# Reading a nanobody interface on a cupin protein

Our target is a cupin domain-containing protein from a Gemmatimonadota bacterium, possibly just one domain of it. The site we are looking at combines strand residues, many of them hydrophobic, with largely polar loops. Nothing you will meet here has been measured: every structure and every effect is a prediction.

Here is the target: MDHPISTPQHLAKLVDYQDGSVVSRVLFRGPGGTITLFAFAEGQGLSEHTNPNDAVVQILDGEVSIRIAETIHHVEEGGVLHLPPSVPHALLEGAPFKMLLTLLKVPPRED

And here is our starting binder, a nanobody: EVQLVESGGGVVQPGGSLRLSCVASRIPLRIMEVAWYRQTPGNQRDWLATIEQSGGTDYADSVKGRFTVSRDNAKNTVYLQMNSLRPEDTALYYCRDEVWDYWGQGTLVTVSS

Co-folded model of the target and the binder:
Amino acid sequence: MDHPISTPQHLAKLVDYQDGSVVSRVLFRGPGGTITLFAFAEGQGLSEHTNPNDAVVQILDGEVSIRIAETIHHVEEGGVLHLPPSVPHALLEGAPFKMLLTLLKVPPRED
Amino acid sequence: EVQLVESGGGVVQPGGSLRLSCVASRIPLRIMEVAWYRQTPGNQRDWLATIEQSGGTDYADSVKGRFTVSRDNAKNTVYLQMNSLRPEDTALYYCRDEVWDYWGQGTLVTVSS
Repeated sequence: MDHPISTPQHLAKLVDYQDGSVVSRVLFRGPGGTITLFAFAEGQGLSEHTNPNDAVVQILDGEVSIRIAETIHHVEEGGVLHLPPSVPHALLEGAPFKMLLTLLKVPPRED
Repeated sequence: EVQLVESGGGVVQPGGSLRLSCVASRIPLRIMEVAWYRQTPGNQRDWLATIEQSGGTDYADSVKGRFTVSRDNAKNTVYLQMNSLRPEDTALYYCRDEVWDYWGQGTLVTVSS
């Protein structure tokens, strides 16, 4: 069982751009959340959607405009942004970028 | 809204086969890591199989050799092929995206003579 971050790593080097595409790689998953690395090629984004969980986006390479509700946030390399639960957001198309997504999950109810 | 929708459940005799589908909306499947779970009443959801973004697969021991997970990125769909079904495979089957934690509503599989 290989674990991609069981030893020290340089985050941006763990994923490469693929022309015309978005590449992702899960770095860690557990009951409390996931950590996923993305590379968005030029012209790639994610259309408007919601998520019930808190998400934190950290830009590792390039830059991206992120719309949260009615506000556009321009996030450069090294920037961090919280995506609040249940608020519509989008990753706008533009220049290439790499990002780290940390999803903080609400624990499932015990039934 | 992002949705995962399962289909393909039904009633089948022991030894039979079913193919389940999980269709994703709004977010490209190729950047999801999709897993299949099943649940019987009064129990937690049990992990069955996972297909990674790269196409790599993994299976629980209880289904290895009988179940096969696959994907069709053009149709934004993940499949679970279930062969050699047993009565203990009777359950509600869910797909889940592990990256964004989206769940489907489930599709019922009943294996009975």

We number each chain sequentially, with no antibody scheme. The nanobody meets the target mainly through its three binding loops, CDR1, CDR2 and CDR3. Every change is made in the binder, and each mutant is built on, and compared with, the best design so far.

## 1. D101Q and Y102Q

Introducing D101Q and Y102Q is predicted to lower binding sharply. Both sit in CDR3, where D101 lies against the target's K105 and Y102 hydrogen-bonds to the target's N51 and T50 backbone. Two glutamines remove a negative charge and an aromatic ring at once, and the mutant cannot be placed reliably on the target. We cannot tell which loss matters more, and we stay with the starting design.

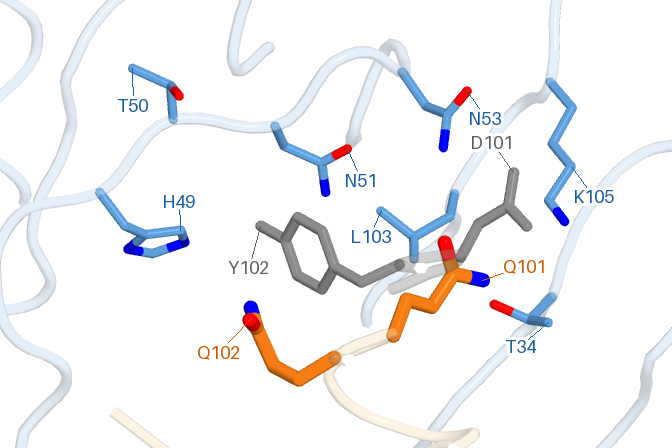
D101Q and Y102Q near the target's T50, N51 and K105, with old side chains in gray, new ones in orange and target residues in blue. Throughout, dashed lines are the polar contacts of just the one model drawn; the text follows the consensus of the predictions, so the two can differ.

## 2. R30D and Q53L

Introduce R30D and Q53L and what you get is a decline in predicted binding. R30, in CDR1, hydrogen-bonds to the target's S21, and Q53, in CDR2, to its S24. Aspartate is shorter than arginine and opposite in charge, while leucine's side chain cannot hydrogen-bond. Either might explain why no dependable pose emerges, and we keep neither.

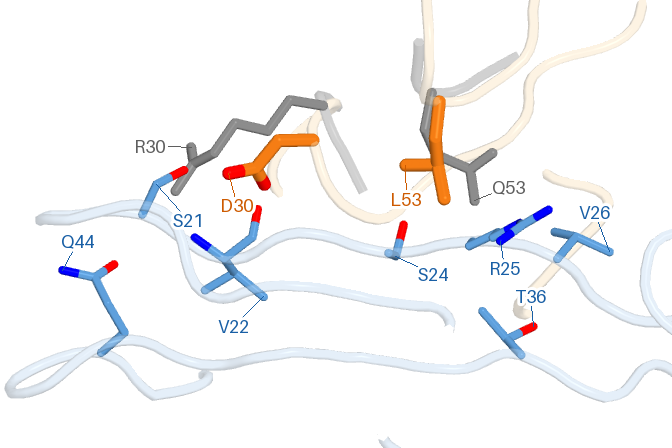
Q53L and R30D, laid onto the earlier design's pose, with the target's S21, V22 and S24.

## 3. Y102N

Looking at Y102N, the predicted binding verdict is unfavorable. This time the CDR3 tyrosine changes alone, and the mutant's placement becomes uncertain. Asparagine can hydrogen-bond, but it probably lacks the reach and shape that let tyrosine engage the target's T50 and N51. The tyrosine stays.

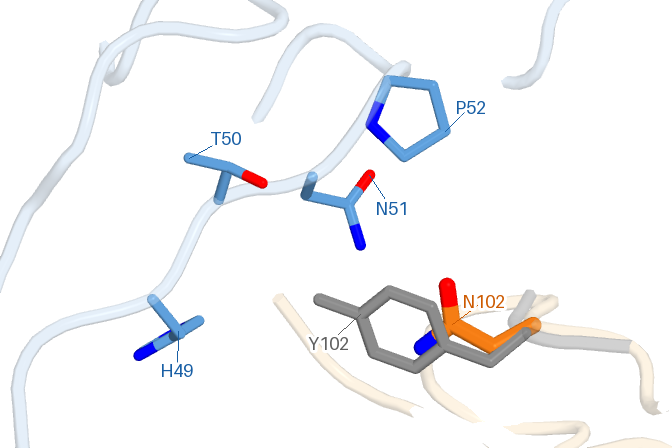
Y102N, laid onto the earlier design's pose, beside the target's T50 and N51.

## 4. D101G

With D101G applied, binding is presumably reduced. Glycine removes the side chain that rests against the target's K105, and we are left without a trustworthy complex. An acid suits a neighboring lysine, so the lost charge is a plausible cause, though glycine may also loosen CDR3. We keep the aspartate.

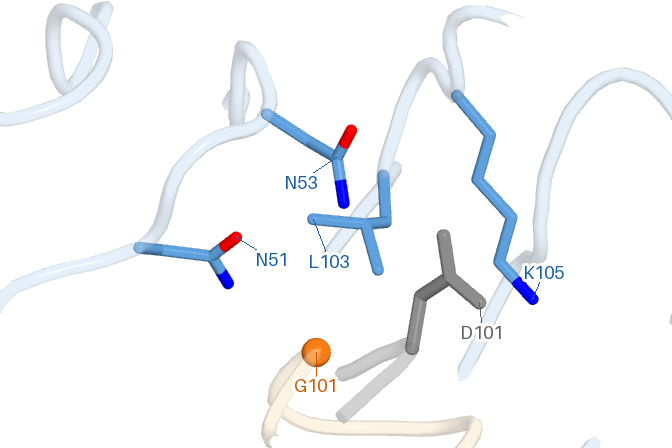
D101G with the target's N51, N53, L103 and K105.

## 5. R96F and D101T

The predicted outcome of R96F with D101T is a less stable complex. R96, in CDR3, holds a positive charge close to the target's positive K105, and phenylalanine would remove that repulsion. But threonine also removes the acid beside the same lysine, which may cancel any benefit. The binding geometry is unresolved, and we drop the pair.

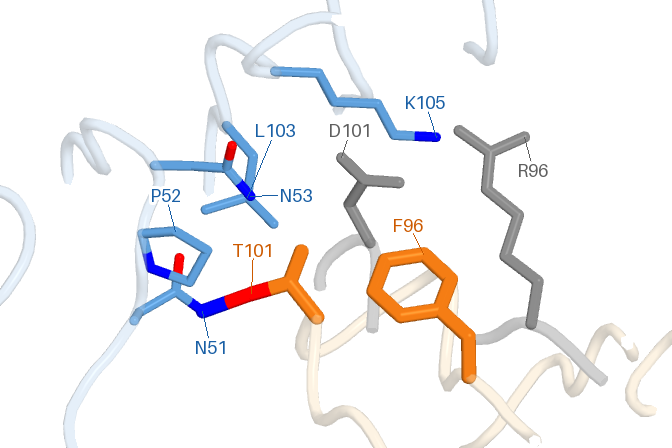
D101T and R96F with the target's N53, L103 and K105.

## 6. Y102S

Swapped into the best design so far, Y102S is expected to impair binding. Serine keeps a hydroxyl but holds it close to the CDR3 backbone, whereas tyrosine carries it at the end of a rigid ring. No clear pose forms, which suggests that a hydroxyl alone is not enough for the target's T50 and N51. We set it aside.

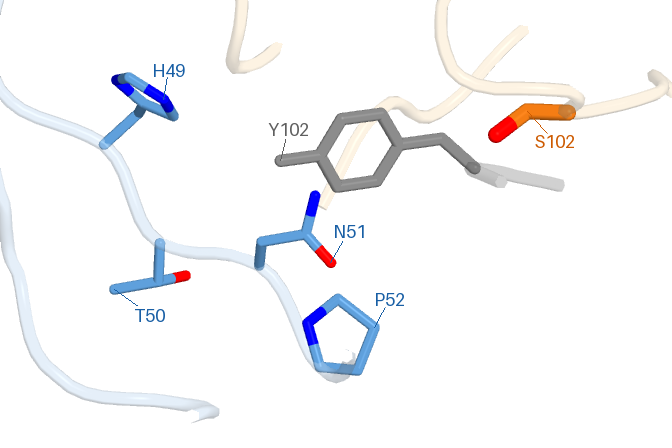
Y102S beside the target's H49, T50, N51 and P52.

## 7. I27L and Y102V

Introducing I27L and Y102V is predicted to lower binding. I27, in CDR1, leans on the target's H49, and leucine changes only its branching. Valine, meanwhile, offers no side-chain hydrogen bond to the target's T50 or N51. The pose is again doubtful. Earlier mutants make us suspect the missing tyrosine, though the two changes are not separated here, and both are dropped.

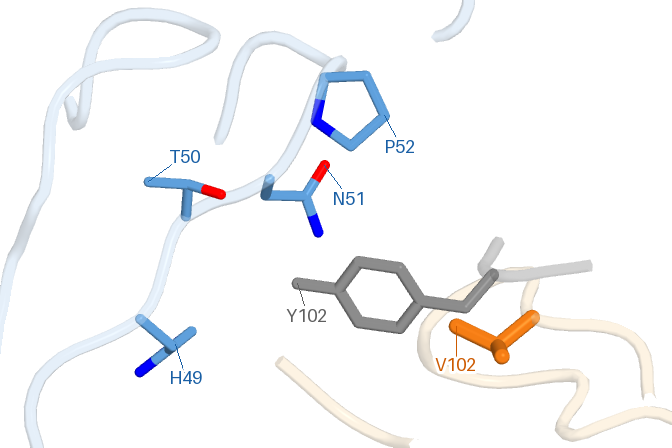
Y102V with the target's H49, T50 and N51.

## 8. M32F

Introduce M32F and what you get is an improvement in predicted binding. M32, in CDR1, has no steady contact with the target, but phenylalanine settles against the target's F38 and L46. A rigid aromatic ring plausibly fills this hydrophobic patch better than flexible methionine.

Notice how the neighbors adjust. The binder's I31 and W100 give up the target's F38, P28 reaches its L46, and the R26 backbone bonds to its S47. The binder's Q53 trades a hydrogen bond with the target's S24 for one with the V22 backbone. This becomes the best design so far.

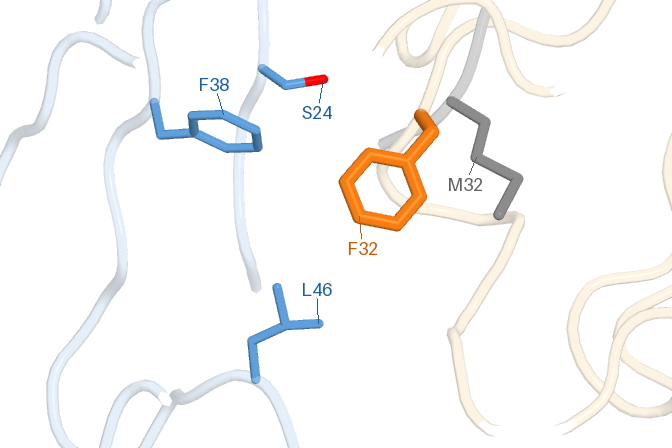
M32F with the target's S24, F38 and L46.

## 9. R96Y

Looking at R96Y, the predicted verdict on binding is unfavorable. Locally it looks attractive, since a like-charge pairing between CDR3 and the target's K105 becomes a hydrogen bond. The binder's I27 and D101 also pick up the target's L46 and N53, respectively. However, its P28 and F32 come away from the target's L46, and W100 loses packing against N51. Those losses may outweigh the gains, and R96 remains.

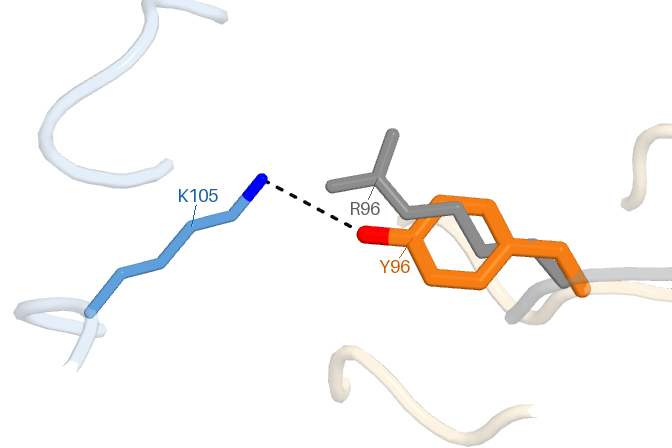
R96Y beside the target's K105.

## 10. F32I and G56M

With F32I and G56M applied, binding is presumably much reduced. Isoleucine is hydrophobic, but lacks the broad ring that meets the target's F38 and L46. G56, in CDR2, has no steady target contact, though replacing a glycine can strain a loop. With no credible pose we cannot divide the blame, so both go.

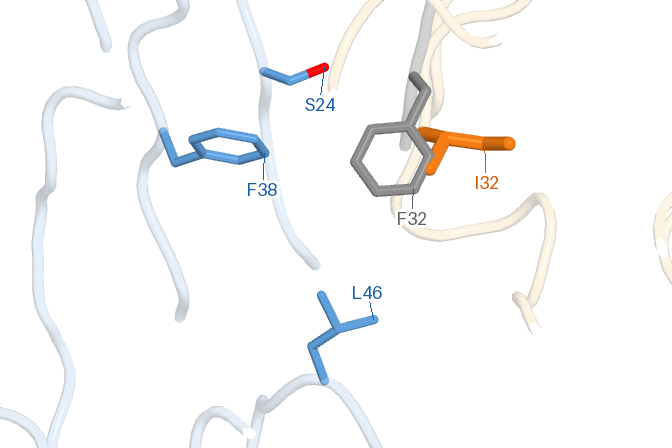
F32I with the target's S24, F38 and L46.

## 11. S54N and W100L

The predicted outcome of S54N with W100L is a more stable complex, which may surprise you. W100, in CDR3, nestles among the target's L46, H49, N51, H89 and L101, while leucine retains only the backbone hydrogen bond to N51. Position 54, in CDR2, makes no steady contact before or after, and the binder's E33 now sits near the target's like-charged D2. The contacts do not explain the gain, and neither change can claim it alone. We carry both forward.

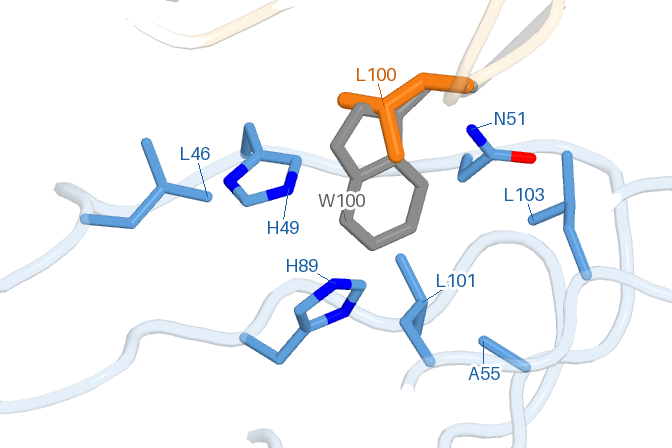
W100L among the target's L46, H49, N51, H89 and L101.

## 12. E52K and E98Q

Swapped into the best design so far, E52K and E98Q are expected to boost binding. In CDR2, E52 faces the target's D2, acid against acid, and lysine turns that repulsion into a salt bridge. In CDR3, glutamine gives up the salt bridge from E98 to the target's R29 but still lies along that arginine. The charge reversal is the more obvious explanation, although it is not tested alone. We adopt the pair.

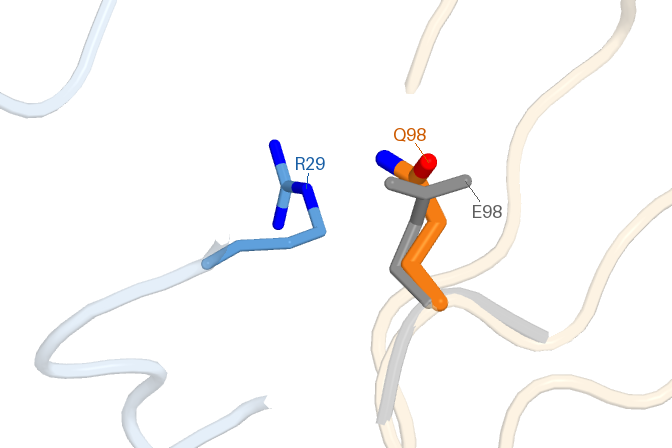
E98Q beside the target's R29.

## 13. I31L and Y102R

Introducing I31L and Y102R is predicted to lower binding severely. I31, in CDR1, contacts the target's V22 and bonds through its backbone to S24, and leucine would reshape that fit. Arginine puts a flexible, charged chain where tyrosine meets the target's T50 and N51. As with the earlier replacements of Y102, the pose cannot be trusted, so we learn little about leucine itself. Neither change stays.

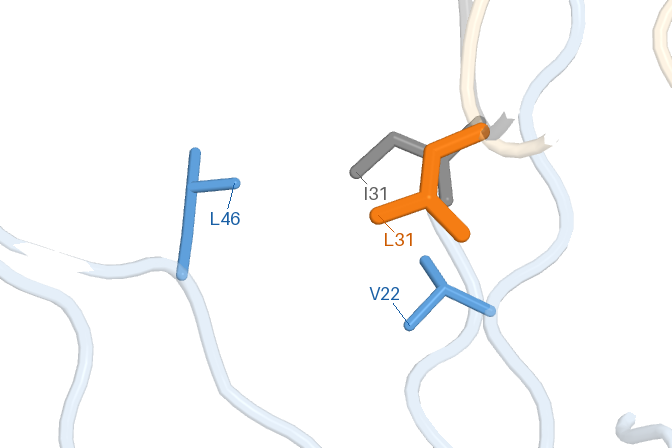
I31L with the target's V22 and L46.

## 14. I27D

Introduce I27D and what you get is a steep decline in predicted binding. By now I27 only grazes the target's H49, and aspartate merely brushes S47. Yet CDR1 rearranges: R26, P28 and I31 lose contacts with the target's S47, L46 and V22, respectively, while R30 finds Q44 and L46, and F32 finds V22. Perhaps the hydrophobic isoleucine supports the loop's shape in a way a charged residue cannot. We keep I27.

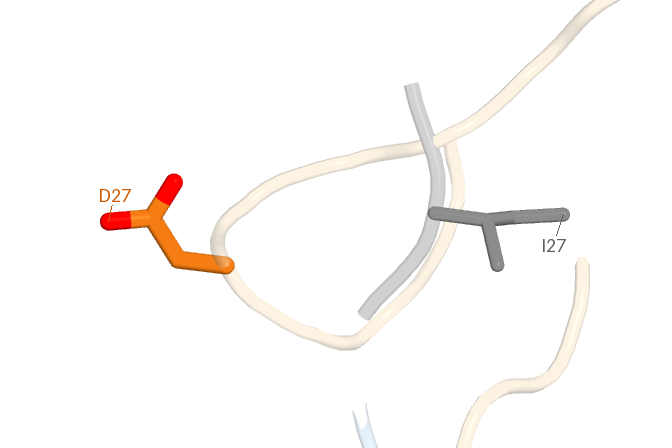
I27D, with the old binder laid onto the new pose and no target residue close enough to be drawn.

## 15. Q98F

Looking at Q98F, the predicted binding verdict is strongly unfavorable. Phenylalanine lies against the target's R29 just as glutamine does, and the binder's R96 even moves away from that like charge. So the contacts leave the drop unexplained. A bulky, nonpolar ring may simply fit this part of CDR3 poorly, and we retain glutamine.

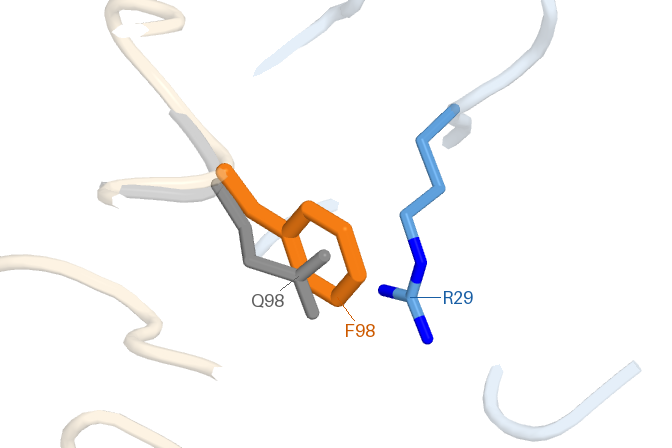
Q98F beside the target's R29.

## 16. F32L and D101N

With F32L and D101N applied, binding is presumably far weaker. In CDR1, leucine loses the ring's contact with the target's F38 and only skims S24. In CDR3, asparagine still touches the target's K105 but cannot make the salt bridge that D101 now forms. The binder's E1, R30 and I31 regain contacts from the starting design, while R26 and Q53 lose some. Either change could be costly, and we discard both.

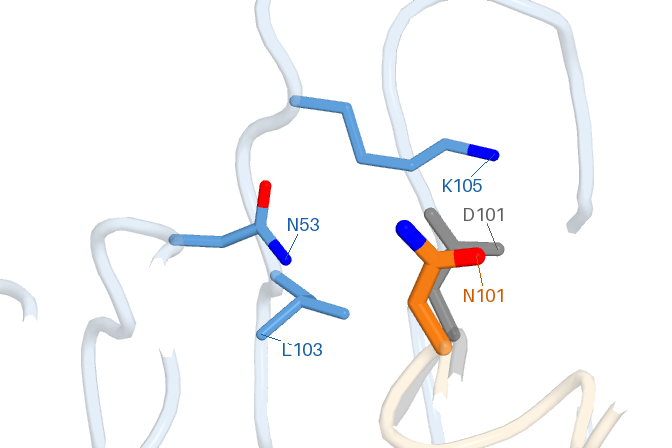
D101N with the target's N53, L103 and K105.

## 17. Q98D and V99G

The predicted outcome of Q98D with V99G is a much less stable complex. Aspartate does form a salt bridge with the target's R29. But next door in CDR3, V99 fits against the target's T36 and F38 and bonds through its backbone to T34, and glycine leaves only glancing contacts. The new ion pair probably cannot pay for that lost anchor, though the changes are not tested apart. We keep neither.

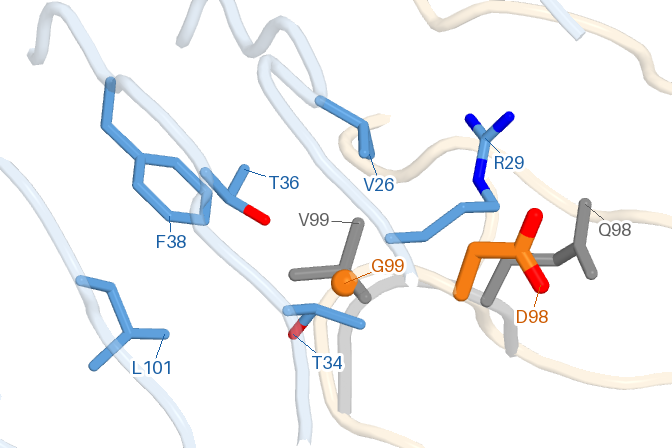
V99G and Q98D with the target's R29, T34, T36 and F38.

## 18. K52A and L100W

Swapped into the best design so far, K52A and L100W are expected to impair binding greatly. Alanine removes the CDR2 salt bridge to the target's D2, and the binder's R26 and Q53 lose contacts as well. Tryptophan restores CDR3 packing with the target's L46, N51 and L101, but that does not rescue the mutant. The result fits an important role for lysine, a cost for tryptophan, or both. K52 and L100 stay.

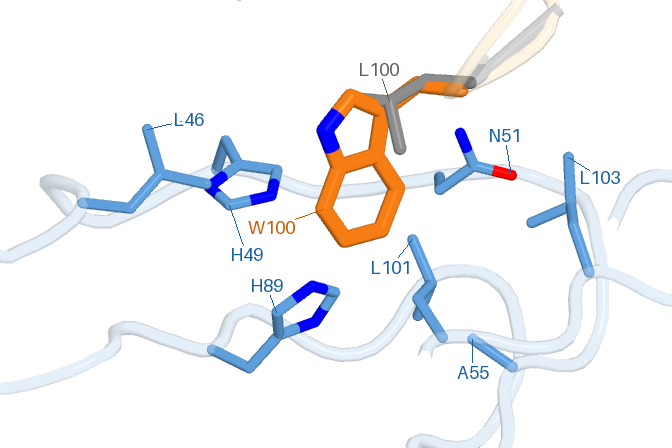
L100W among the target's L46, H49, N51 and L101.

## 19. V99R

Introducing V99R is predicted to lower binding by a wide margin. Compact valine suits the surface formed by the target's T36 and F38. Arginine brings a long, positive side chain into CDR3 near the target's own R29, and no convincing complex emerges. Together with the glycine mutant, this suggests that the spot needs a snug hydrophobic fit. Valine stays.

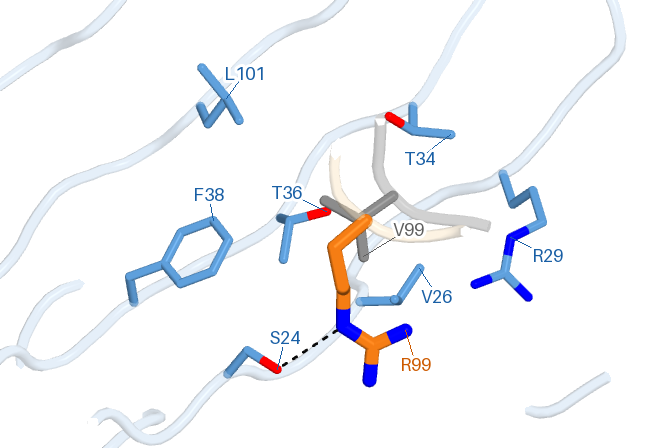
V99R with the target's R29, T34, T36 and F38.

## What this target wants

The best design overall is mutant 12, carrying M32F, E52K, S54N, E98Q and W100L. Its modelled interface is confident, and its predicted binding is far better than that of our starting design.

Here is its sequence: EVQLVESGGGVVQPGGSLRLSCVASRIPLRIFEVAWYRQTPGNQRDWLATIKQNGGTDYADSVKGRFTVSRDNAKNTVYLQMNSLRPEDTALYYCRDQVLDYWGQGTLVTVSS

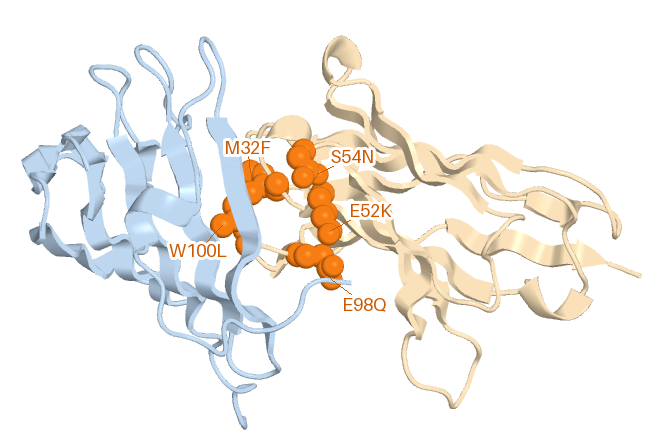
The whole final complex, with the target in pale blue, the binder in pale orange and the side chains that differ from the start as orange spheres.

So what should you take home? The predictions favor hydrophobic side chains of the right shape on the target's strands: an aromatic ring at binder position 32 against F38, and a compact valine at 99 against T36 and F38. Around these, they favor complementary charge, with the binder's K52 facing the target's D2, D101 facing K105, and E33 facing R29. They consistently favor tyrosine at 102, hydrogen-bonded to the target's T50 and N51. The binder's R26, I31 and Q53 add further hydrogen bonds. Glutamine at 98 and leucine at 100 also belong to the favored design, although each arrives with a partner change.

The predictions argue against replacing Y102 or D101, and against putting an acid at binder position 27, phenylalanine at 98 or arginine at 99. They also discourage trading R96 for tyrosine just to gain a hydrogen bond: on this target, one attractive new contact can come at the expense of the packing around it.